Fitting a minibinder to an Omnitrophica response regulatory domain

A site that mixes nonpolar side chains with acidic and basic ones poses a double problem: a binder has to cover the greasy surface while leaving each charge either paired or in water. Here the site belonged to a response regulatory domain-containing protein from an Omnitrophica bacterium, and the binder was an 82-residue helical miniprotein. All structures and binding effects came from predicting and scoring complexes, and none was measured.

Target sequence: MTAQSDERRSGAQHDILAVSKDEPWLHFAKKILRKSDHVEILKNLNEIPALIEKGMRFDVLMISSELIPSKIKELEEVLAVAKADRVWALEEPHDEHQRINNKHLKKDLGVEVTDRPENSKAMRRVLKMIFNSEE

Starting binder: SELEDLFYDSEVDQYLMNQYFLQALATDDPRKKERLISYMKDTLRVFEETLERFRREGADPEKIRSDEEFIRKLRGQIRIVE

This is the structural model for those sequences.
Amino acid sequence: MTAQSDERRSGAQHDILAVSKDEPWLHFAKKILRKSDHVEILKNLNEIPALIEKGMRFDVLMISSELIPSKIKELEEVLAVAKADRVWALEEPHDEHQRINNKHLKKDLGVEVTDRPENSKAMRRVLKMIFNSEE
Amino acid sequence: SELEDLFYDSEVDQYLMNQYFLQALATDDPRKKERLISYMKDTLRVFEETLERFRREGADPEKIRSDEEFIRKLRGQIRIVE
């Protein structure tokens, strides 16, 4: 990992860790992302430490909101292990899953929240917002 | 290229609309079903915008005809689950 990270350009190439059980949108997110972006997909937050121990590092962590722990301290532990520069939660509207309040995610933990993208246009909008990429 | 991006977007949206339809048929939760129908409608609108861009950019006529047929299919599928 260390050898591969030294040539990256800000804003043009990202290491992305996505944690979600909803595989269809992640499969197509990979198709929309540029070849230079590196994407790892996990179905459980508890798999993150193993990737970090292998020396993997991530600029962006995306988490489906249904996987976010209900307790702030538990999420803090995940974030401390992952050490991503930017953390985003992808929320399903009208989801019955209980989670940490969105205001607390942003204020207390620096976790941005946005709706889970439902189509290609929404996916490009979310990726652009996360990465500050050119139009 | 722009055409290449349009092909990826088109492929993504076709797959997603099919998945939303199947999930809408399968669920007995009316709130989830309403959400999936909304996703189908929104995604179809995006797919139609992409098709219009295909026409402006001079995409293969066979791709355009295939997309027009897919739109008719999806409109029928939306009526089935509404």

Each variant was made from, and compared with, the reference, meaning the best design up to that point. Edits always refer to the binder.

The first variant was D5S+D13E+L16F+Y20L, all in helix 1. Binder Asp5 had grazed target Arg124, Asp13 had hydrogen-bonded to target Ser120, Leu16 had rested on target Asn119, and Tyr20 had bonded to the backbone of target Glu118. Predicted binding was far weaker. No reliable pose emerged, so the loss could not be traced to any one contact.

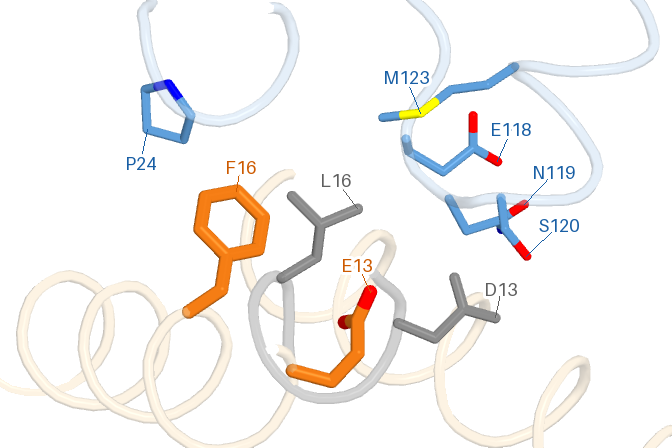
L16F and D13E overlaid on the reference pose near target Glu118, Asn119 and Ser120, with old side chains gray, new ones orange and target residues blue. Each close-up shows one of several predicted models, with close polar atoms joined by dashes; some don't hold up in repeat predictions, and the text doesn't count them.

In D13E+Y20G+R31P+D42W, the same two hydrogen-bonding residues changed along with Arg31, which had formed a salt bridge with target Glu96, and Asp42, which had sat near the like charge of target Glu118. The variant was far inferior by the score and could not be placed with confidence. Glycine and proline both tend to destabilize helices, which may have contributed.

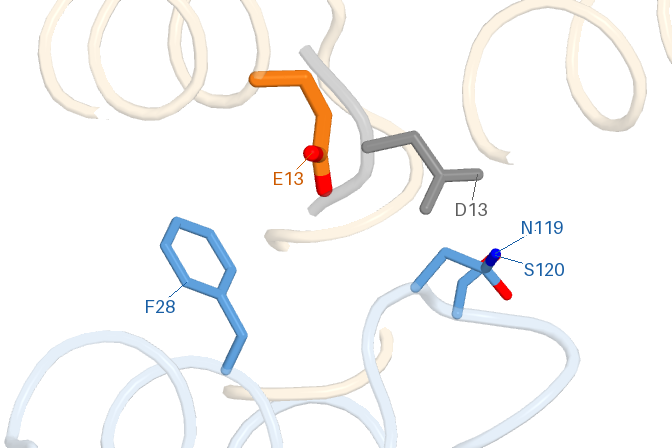
D13E overlaid on the reference pose, beside target Phe28, Asn119 and Ser120.

V12Y+D42E altered Asp42 again, together with Val12, which had nestled among target Phe28, Ile32, Ser120 and Met123. This was expected to be a much weaker binder. Its pose was uncertain, though a tyrosine ring was plausibly too large for the space valine had filled.

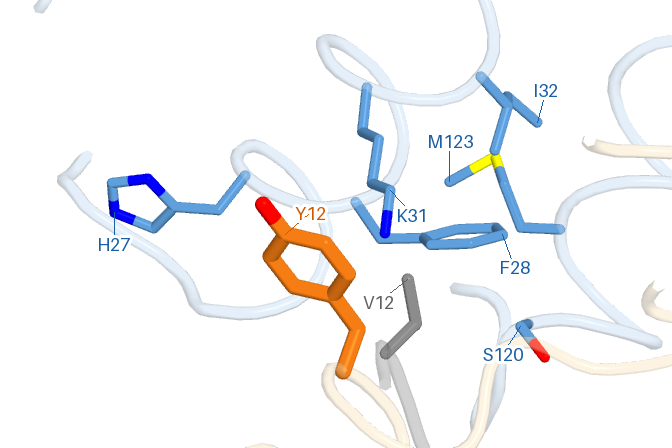
V12Y among target Phe28, Ile32, Ser120 and Met123.

D9H+R31K changed two salt-bridging residues: Asp9, paired with target Arg124, and Arg31, paired with target Glu96. The result was a predicted loss. The new lysine kept its bridge, whereas His9 hydrogen-bonded to target Ser120 and Arg124 without pairing charges, making the missing carboxylate the likelier cause.

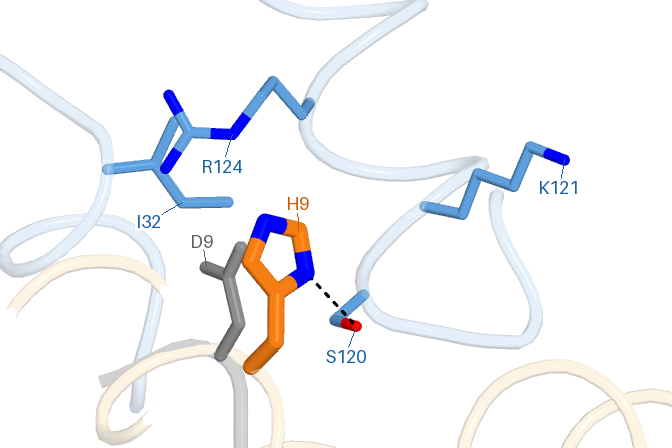
D9H beside target Ser120 and Arg124.

V12F+D13E+R31E+V46K combined edits at the nonpolar contact of Val12, the hydrogen bonds of Asp13 and the salt bridge of Arg31 with one at Val46, which had lain against target Asn119 and Lys121. Predicted binding was much weaker. The binder sat differently, with Phe12 against target Pro24 and Glu118 and neither new glutamate in steady contact. The original arrangement apparently could not accommodate this mix of bulk and charge.

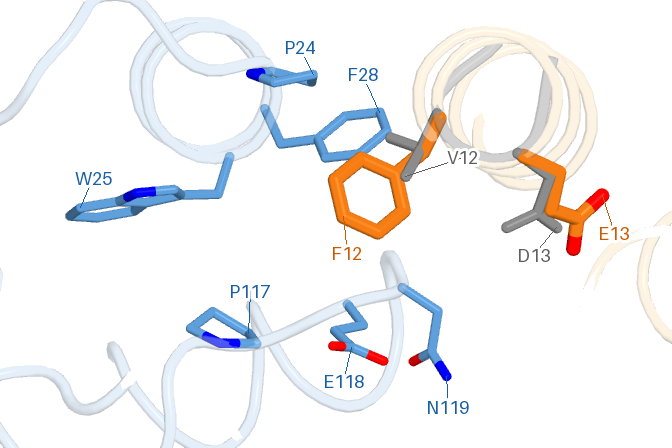
V12F and D13E near target Pro24, Phe28 and Glu118, with the old binder overlaid on the new pose.

Y8E+Y39K replaced two tyrosines. Tyr8 had only brushed target Lys31, while Tyr39, in helix 2, had hydrogen-bonded to target Glu92 and leaned on target Glu118. The pair was predicted to be helpful, and this variant became the reference. In a shifted pose, Lys39 bridged both glutamates, Glu8 lay against target Ile32 and Lys35, and binder Asp5 gained bridges to target Lys35 and Arg124. A cation between two acidic loop residues probably helped, although neither edit was tested alone.

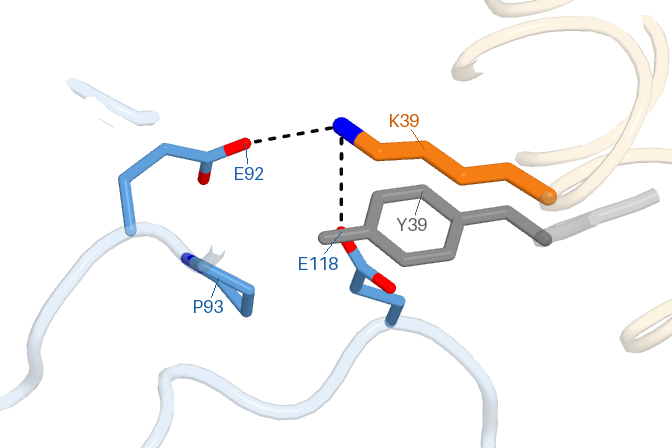
Y39K with target Glu92, Pro93 and Glu118.

E8L+Y20M+K39R+V46F changed both newly installed residues, as well as Tyr20 at the backbone of target Glu118 and Val46 at target Asn119 and Lys121. A large predicted loss followed, with no dependable pose. Removing polar groups and adding bulk could each have played a part.

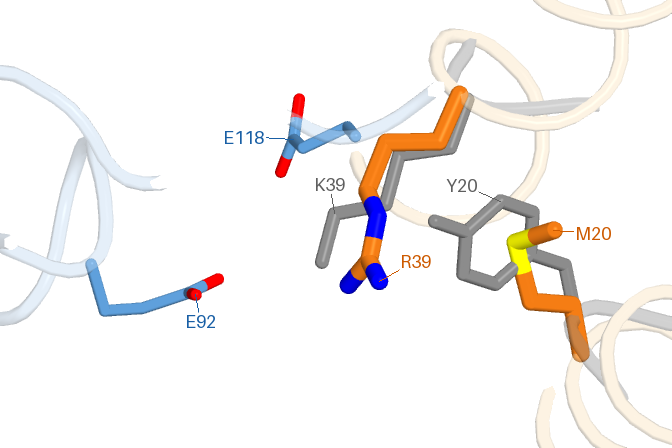
K39R and Y20M overlaid on the reference pose, near target Glu92 and Glu118.

D9H+L16M edited Asp9, still paired with target Arg124, and Leu16, which now touched target Pro24 and Asn119. The variant was far inferior by the score, and its placement was unresolved. This second setback with His9 suggested that the acid mattered, though methionine may have added to the cost.

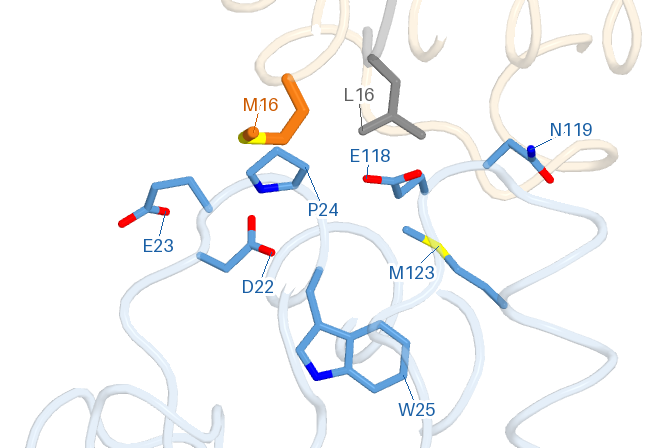
L16M overlaid on the reference pose, near target Pro24, Trp25 and Asn119.

In V12A+E34R, Val12 had been touching target Phe28, and Glu34 had no steady partner. Predicted binding was stronger, and both edits joined Y8E+Y39K in the reference. Ala12 still met target Phe28, while binder Arg34 made no lasting contact. Elsewhere, binder Arg35 gained a bridge to target Asp95 and binder Asp5 lost its bridge to target Arg124. The smaller side chain may have let the helices settle better, but the charge reversal could also have favored the target's acidic loop.

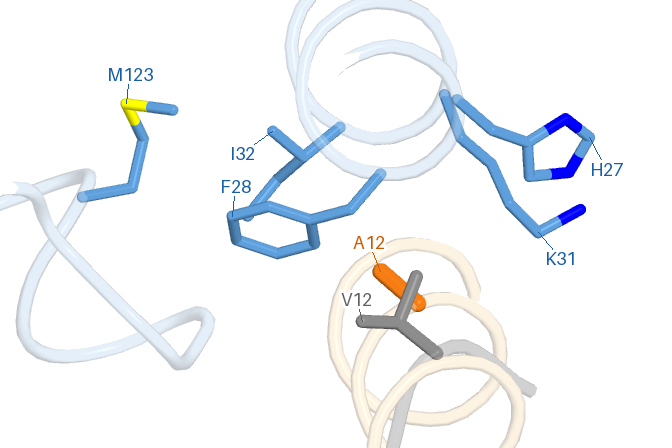
V12A facing target Phe28, Lys31 and Ile32.

D5N+D13N+Y15N+L16Y ran along helix 1, where Asp5 had grazed target Arg124, Asp13 had bonded to target Ser120, Tyr15 had covered target Pro24 and His27, and Leu16 had met target Phe28. The set was predicted to be very harmful. No trustworthy pose was available to show whether lost charge or altered packing mattered more.

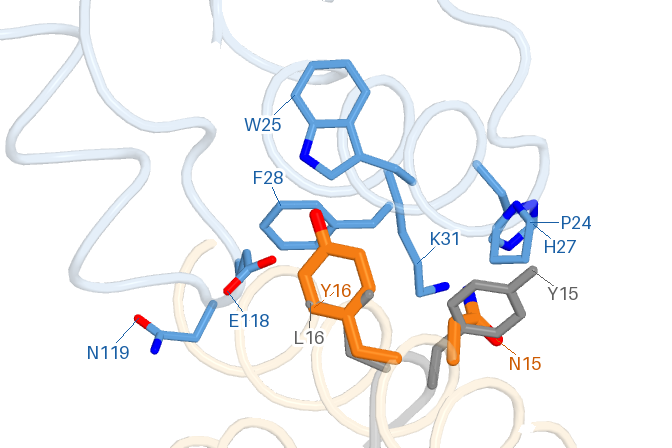
L16Y and Y15N overlaid on the reference pose, by target Pro24, His27 and Phe28.

Next came E4D+L16E+Q23L+R35F. Glu4 had paired with target Lys35, Leu16 had touched target Phe28, Gln23 had skimmed target Pro24, and binder Arg35 had bridged target Glu92 and Asp95. The variant was expected to be a far weaker binder and had no clear pose. Placing a carboxylate against an aromatic ring and removing a cation from an acidic loop were both plausible costs.

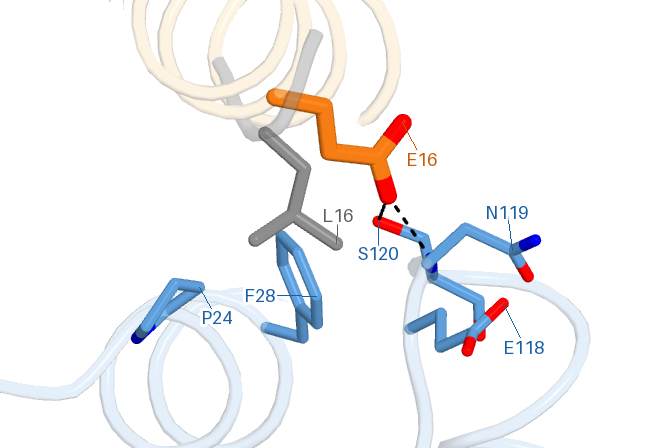
L16E near target Pro24, Phe28 and Glu118.

E8D+D13E preserved both charges, shortening Glu8, then paired with target Arg34, and lengthening Asp13, the partner of target Ser120. Predicted binding was far weaker. Asp8 lay against target Lys35 without a salt bridge, and Glu13 kept a hydrogen bond to target Ser120 but lost the one to its backbone. Side-chain reach therefore seemed to matter at one or both positions.

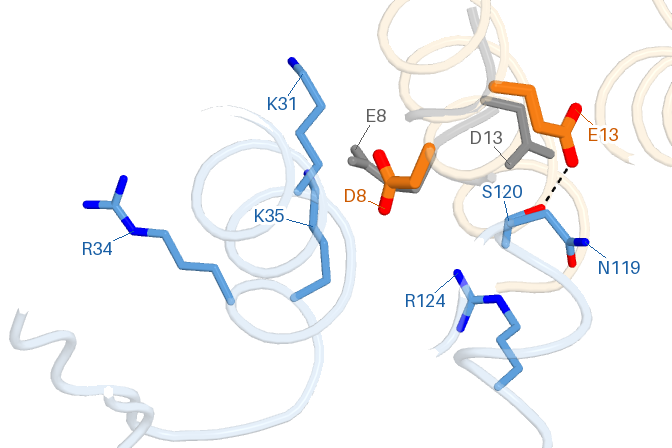
D13E and E8D with target Arg34, Lys35 and Ser120.

A12I+R31N enlarged the residue facing target Phe28 and replaced Arg31, which by then had no steady partner. It was inferior by the score. Ile12 reached target Ile32 as well, but binder Leu16 left target Phe28 and binder Glu4 lost its bridge to target Lys35. A branched side chain may have propped helix 1 out of position, consistent with the earlier results for valine and the aromatics.

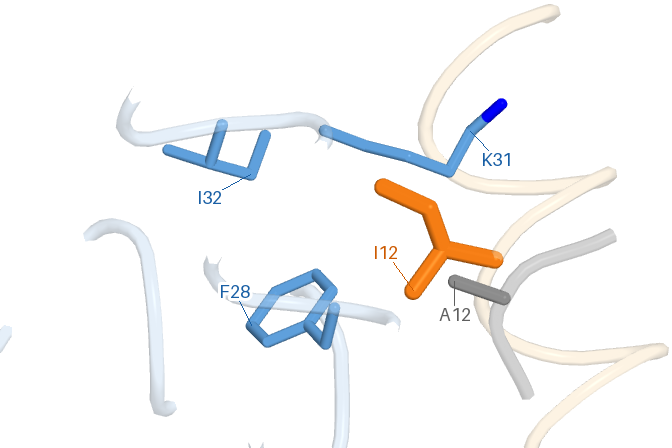
A12I against target Phe28, Lys31 and Ile32.

Y20F+K39R edited two neighbors of target Glu118: Tyr20 had bonded to its backbone, and Lys39 had bridged it and target Glu92. The pair was predicted to be harmful. Phe20, lacking a hydroxyl, merely rested on target Glu118, and Arg39 paired with that glutamate alone. Either missing polar contact could explain the decline.

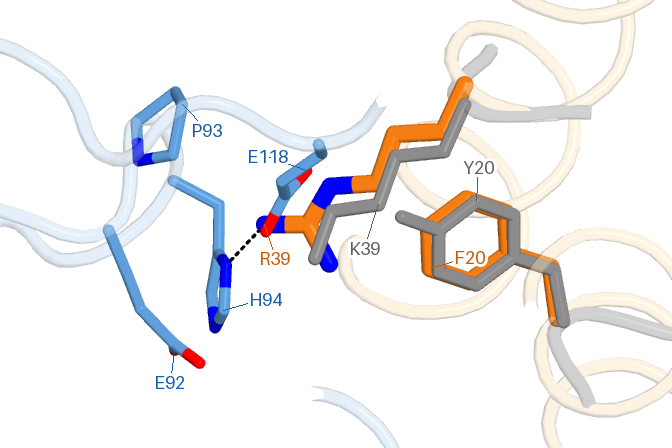
K39R and Y20F near target Glu92, His94 and Glu118.

Y15A+E49D shortened Tyr15, which had lain over target Pro24 and His27, and Glu49, which had paired with target Lys121. The predicted loss was large, and no convincing pose was found. Alanine could hardly replace the ring's packing surface, although the shorter acid may also have fallen out of reach of its partner.

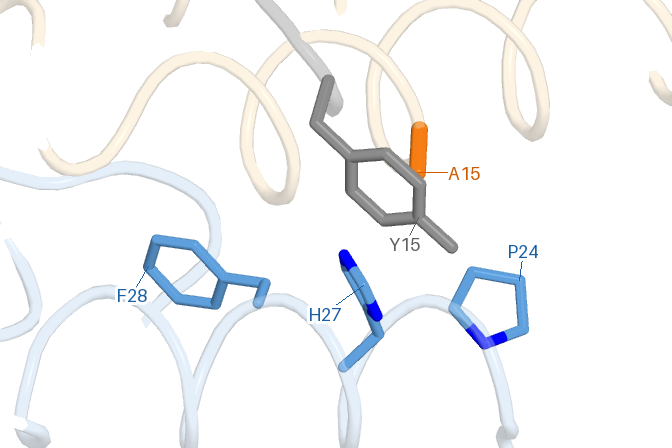
Y15A overlaid on the reference pose, beside target Pro24, His27 and Phe28.

R31Y+V46T changed the unpartnered Arg31 and Val46, which had leaned on target Lys121. Predicted binding was weaker. Tyr31 only brushed target His94, Thr46 kept the lysine contact, and binder Arg35 lost hold of target Asp95. Threonine may have suited the lysine's hydrocarbon stem less well, but the contacts did not settle the cause.

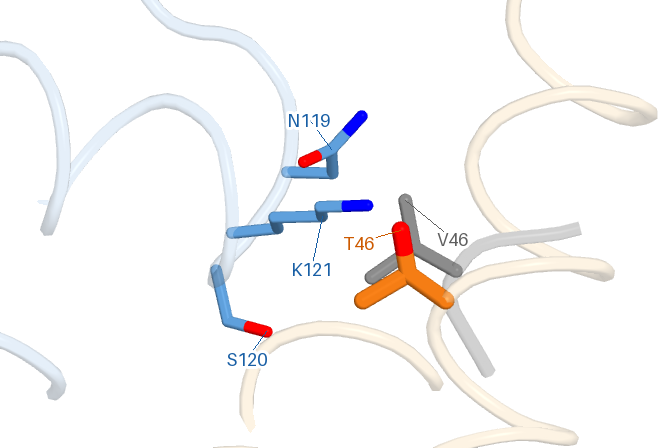
V46T beside target Asn119, Ser120 and Lys121.

In Y20L+D42A, Tyr20 had bonded to the backbone of target Glu118 and Asp42 had just reached target Asn119. The variant was far inferior by the score. Leu20 found no steady partner, Ala42 grazed target His94, and binder Thr43 and Glu49 lost polar contacts with target Glu118 and Lys121, respectively. The grip on this stretch of the target appeared to have loosened.

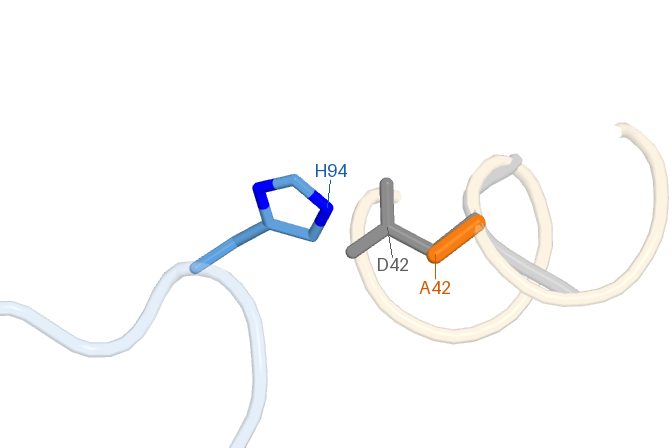
D42A near target His94, with the old binder overlaid on the new pose.

D5N+K33R+E62K+V81L edited Asp5, in marginal contact with target Arg124, and three residues of helices 2 and 3 with no steady target contact. It brought a predicted gain and became the reference. Asn5 settled against target Lys35, while the other three stayed off the interface. Binder Asp9 and Ala12 gained packing with target Ile32, although the bridges from binder Glu4 to target Lys35 and binder Arg35 to target Asp95 disappeared, as did the bond from binder Tyr20 to the target backbone. Closer seating of helix 1 may have outweighed these losses, but no single edit could be credited.

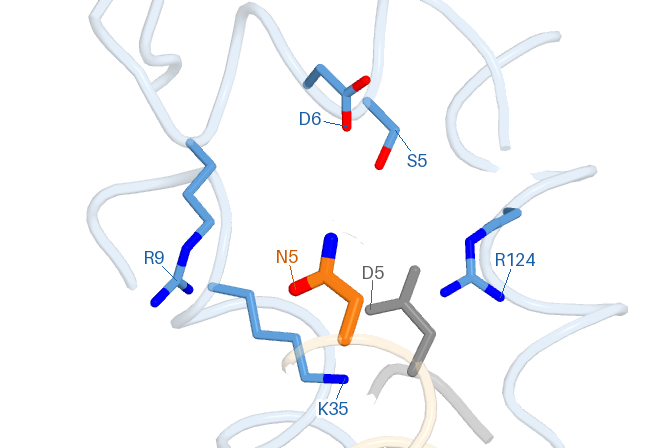
D5N near target Lys35 and Arg124.

This last variant was the best overall. It carried D5N+Y8E+V12A+K33R+E34R+Y39K+E62K+V81L, had a confidently modelled interface, and was expected to be a far stronger binder than the starting design.

Final binder: SELENLFEDSEADQYLMNQYFLQALATDDPRKRRRLISKMKDTLRVFEETLERFRREGADPKKIRSDEEFIRKLRGQIRILE

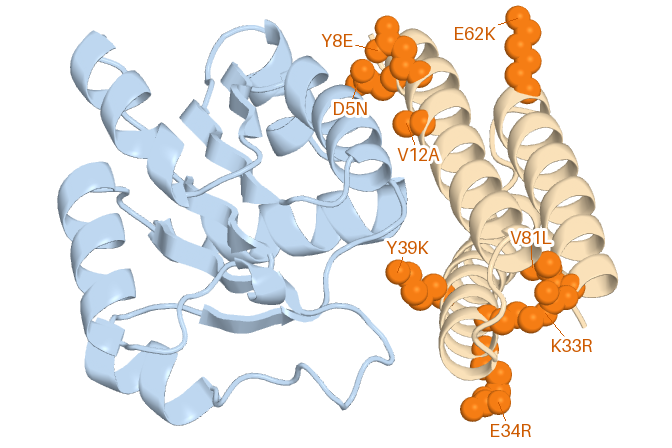
The whole final complex, with the target pale blue, the binder pale orange and side chains that differ from the start as orange spheres.

On helix 1, the predictions favored a small side chain at position 12, with alanine fitting against target Phe28, Lys31 and Ile32. Beside it, aromatic Tyr15 and aliphatic Leu16 covered the surface around target Pro24. Two short acids completed this face: Asp9 bridged target Lys35 and Arg124, and Asp13 hydrogen-bonded to the side chain and backbone of target Ser120. Binder Tyr20 offered both a ring and a hydroxyl, bonding in the final model to target Arg116 and Glu118.

On helix 2, the predictions favored cations facing the acidic loops, with binder Lys39 between target Glu92 and Glu118 and binder Arg35 also pairing with target Glu92. Nonpolar Val46 and Phe47 of the binder lay along target Lys121, whose charge was met by Asp67 from helix 3.

The predictions disfavored bulk at position 12, histidine at 9, arginine in place of Lys39, and every replacement tried at 13, 15, 16, 20 and 46. Because edits always came in groups, these preferences remained inferences, but even conservative swaps that altered a side chain's reach or removed a hydroxyl accompanied weaker predicted binding.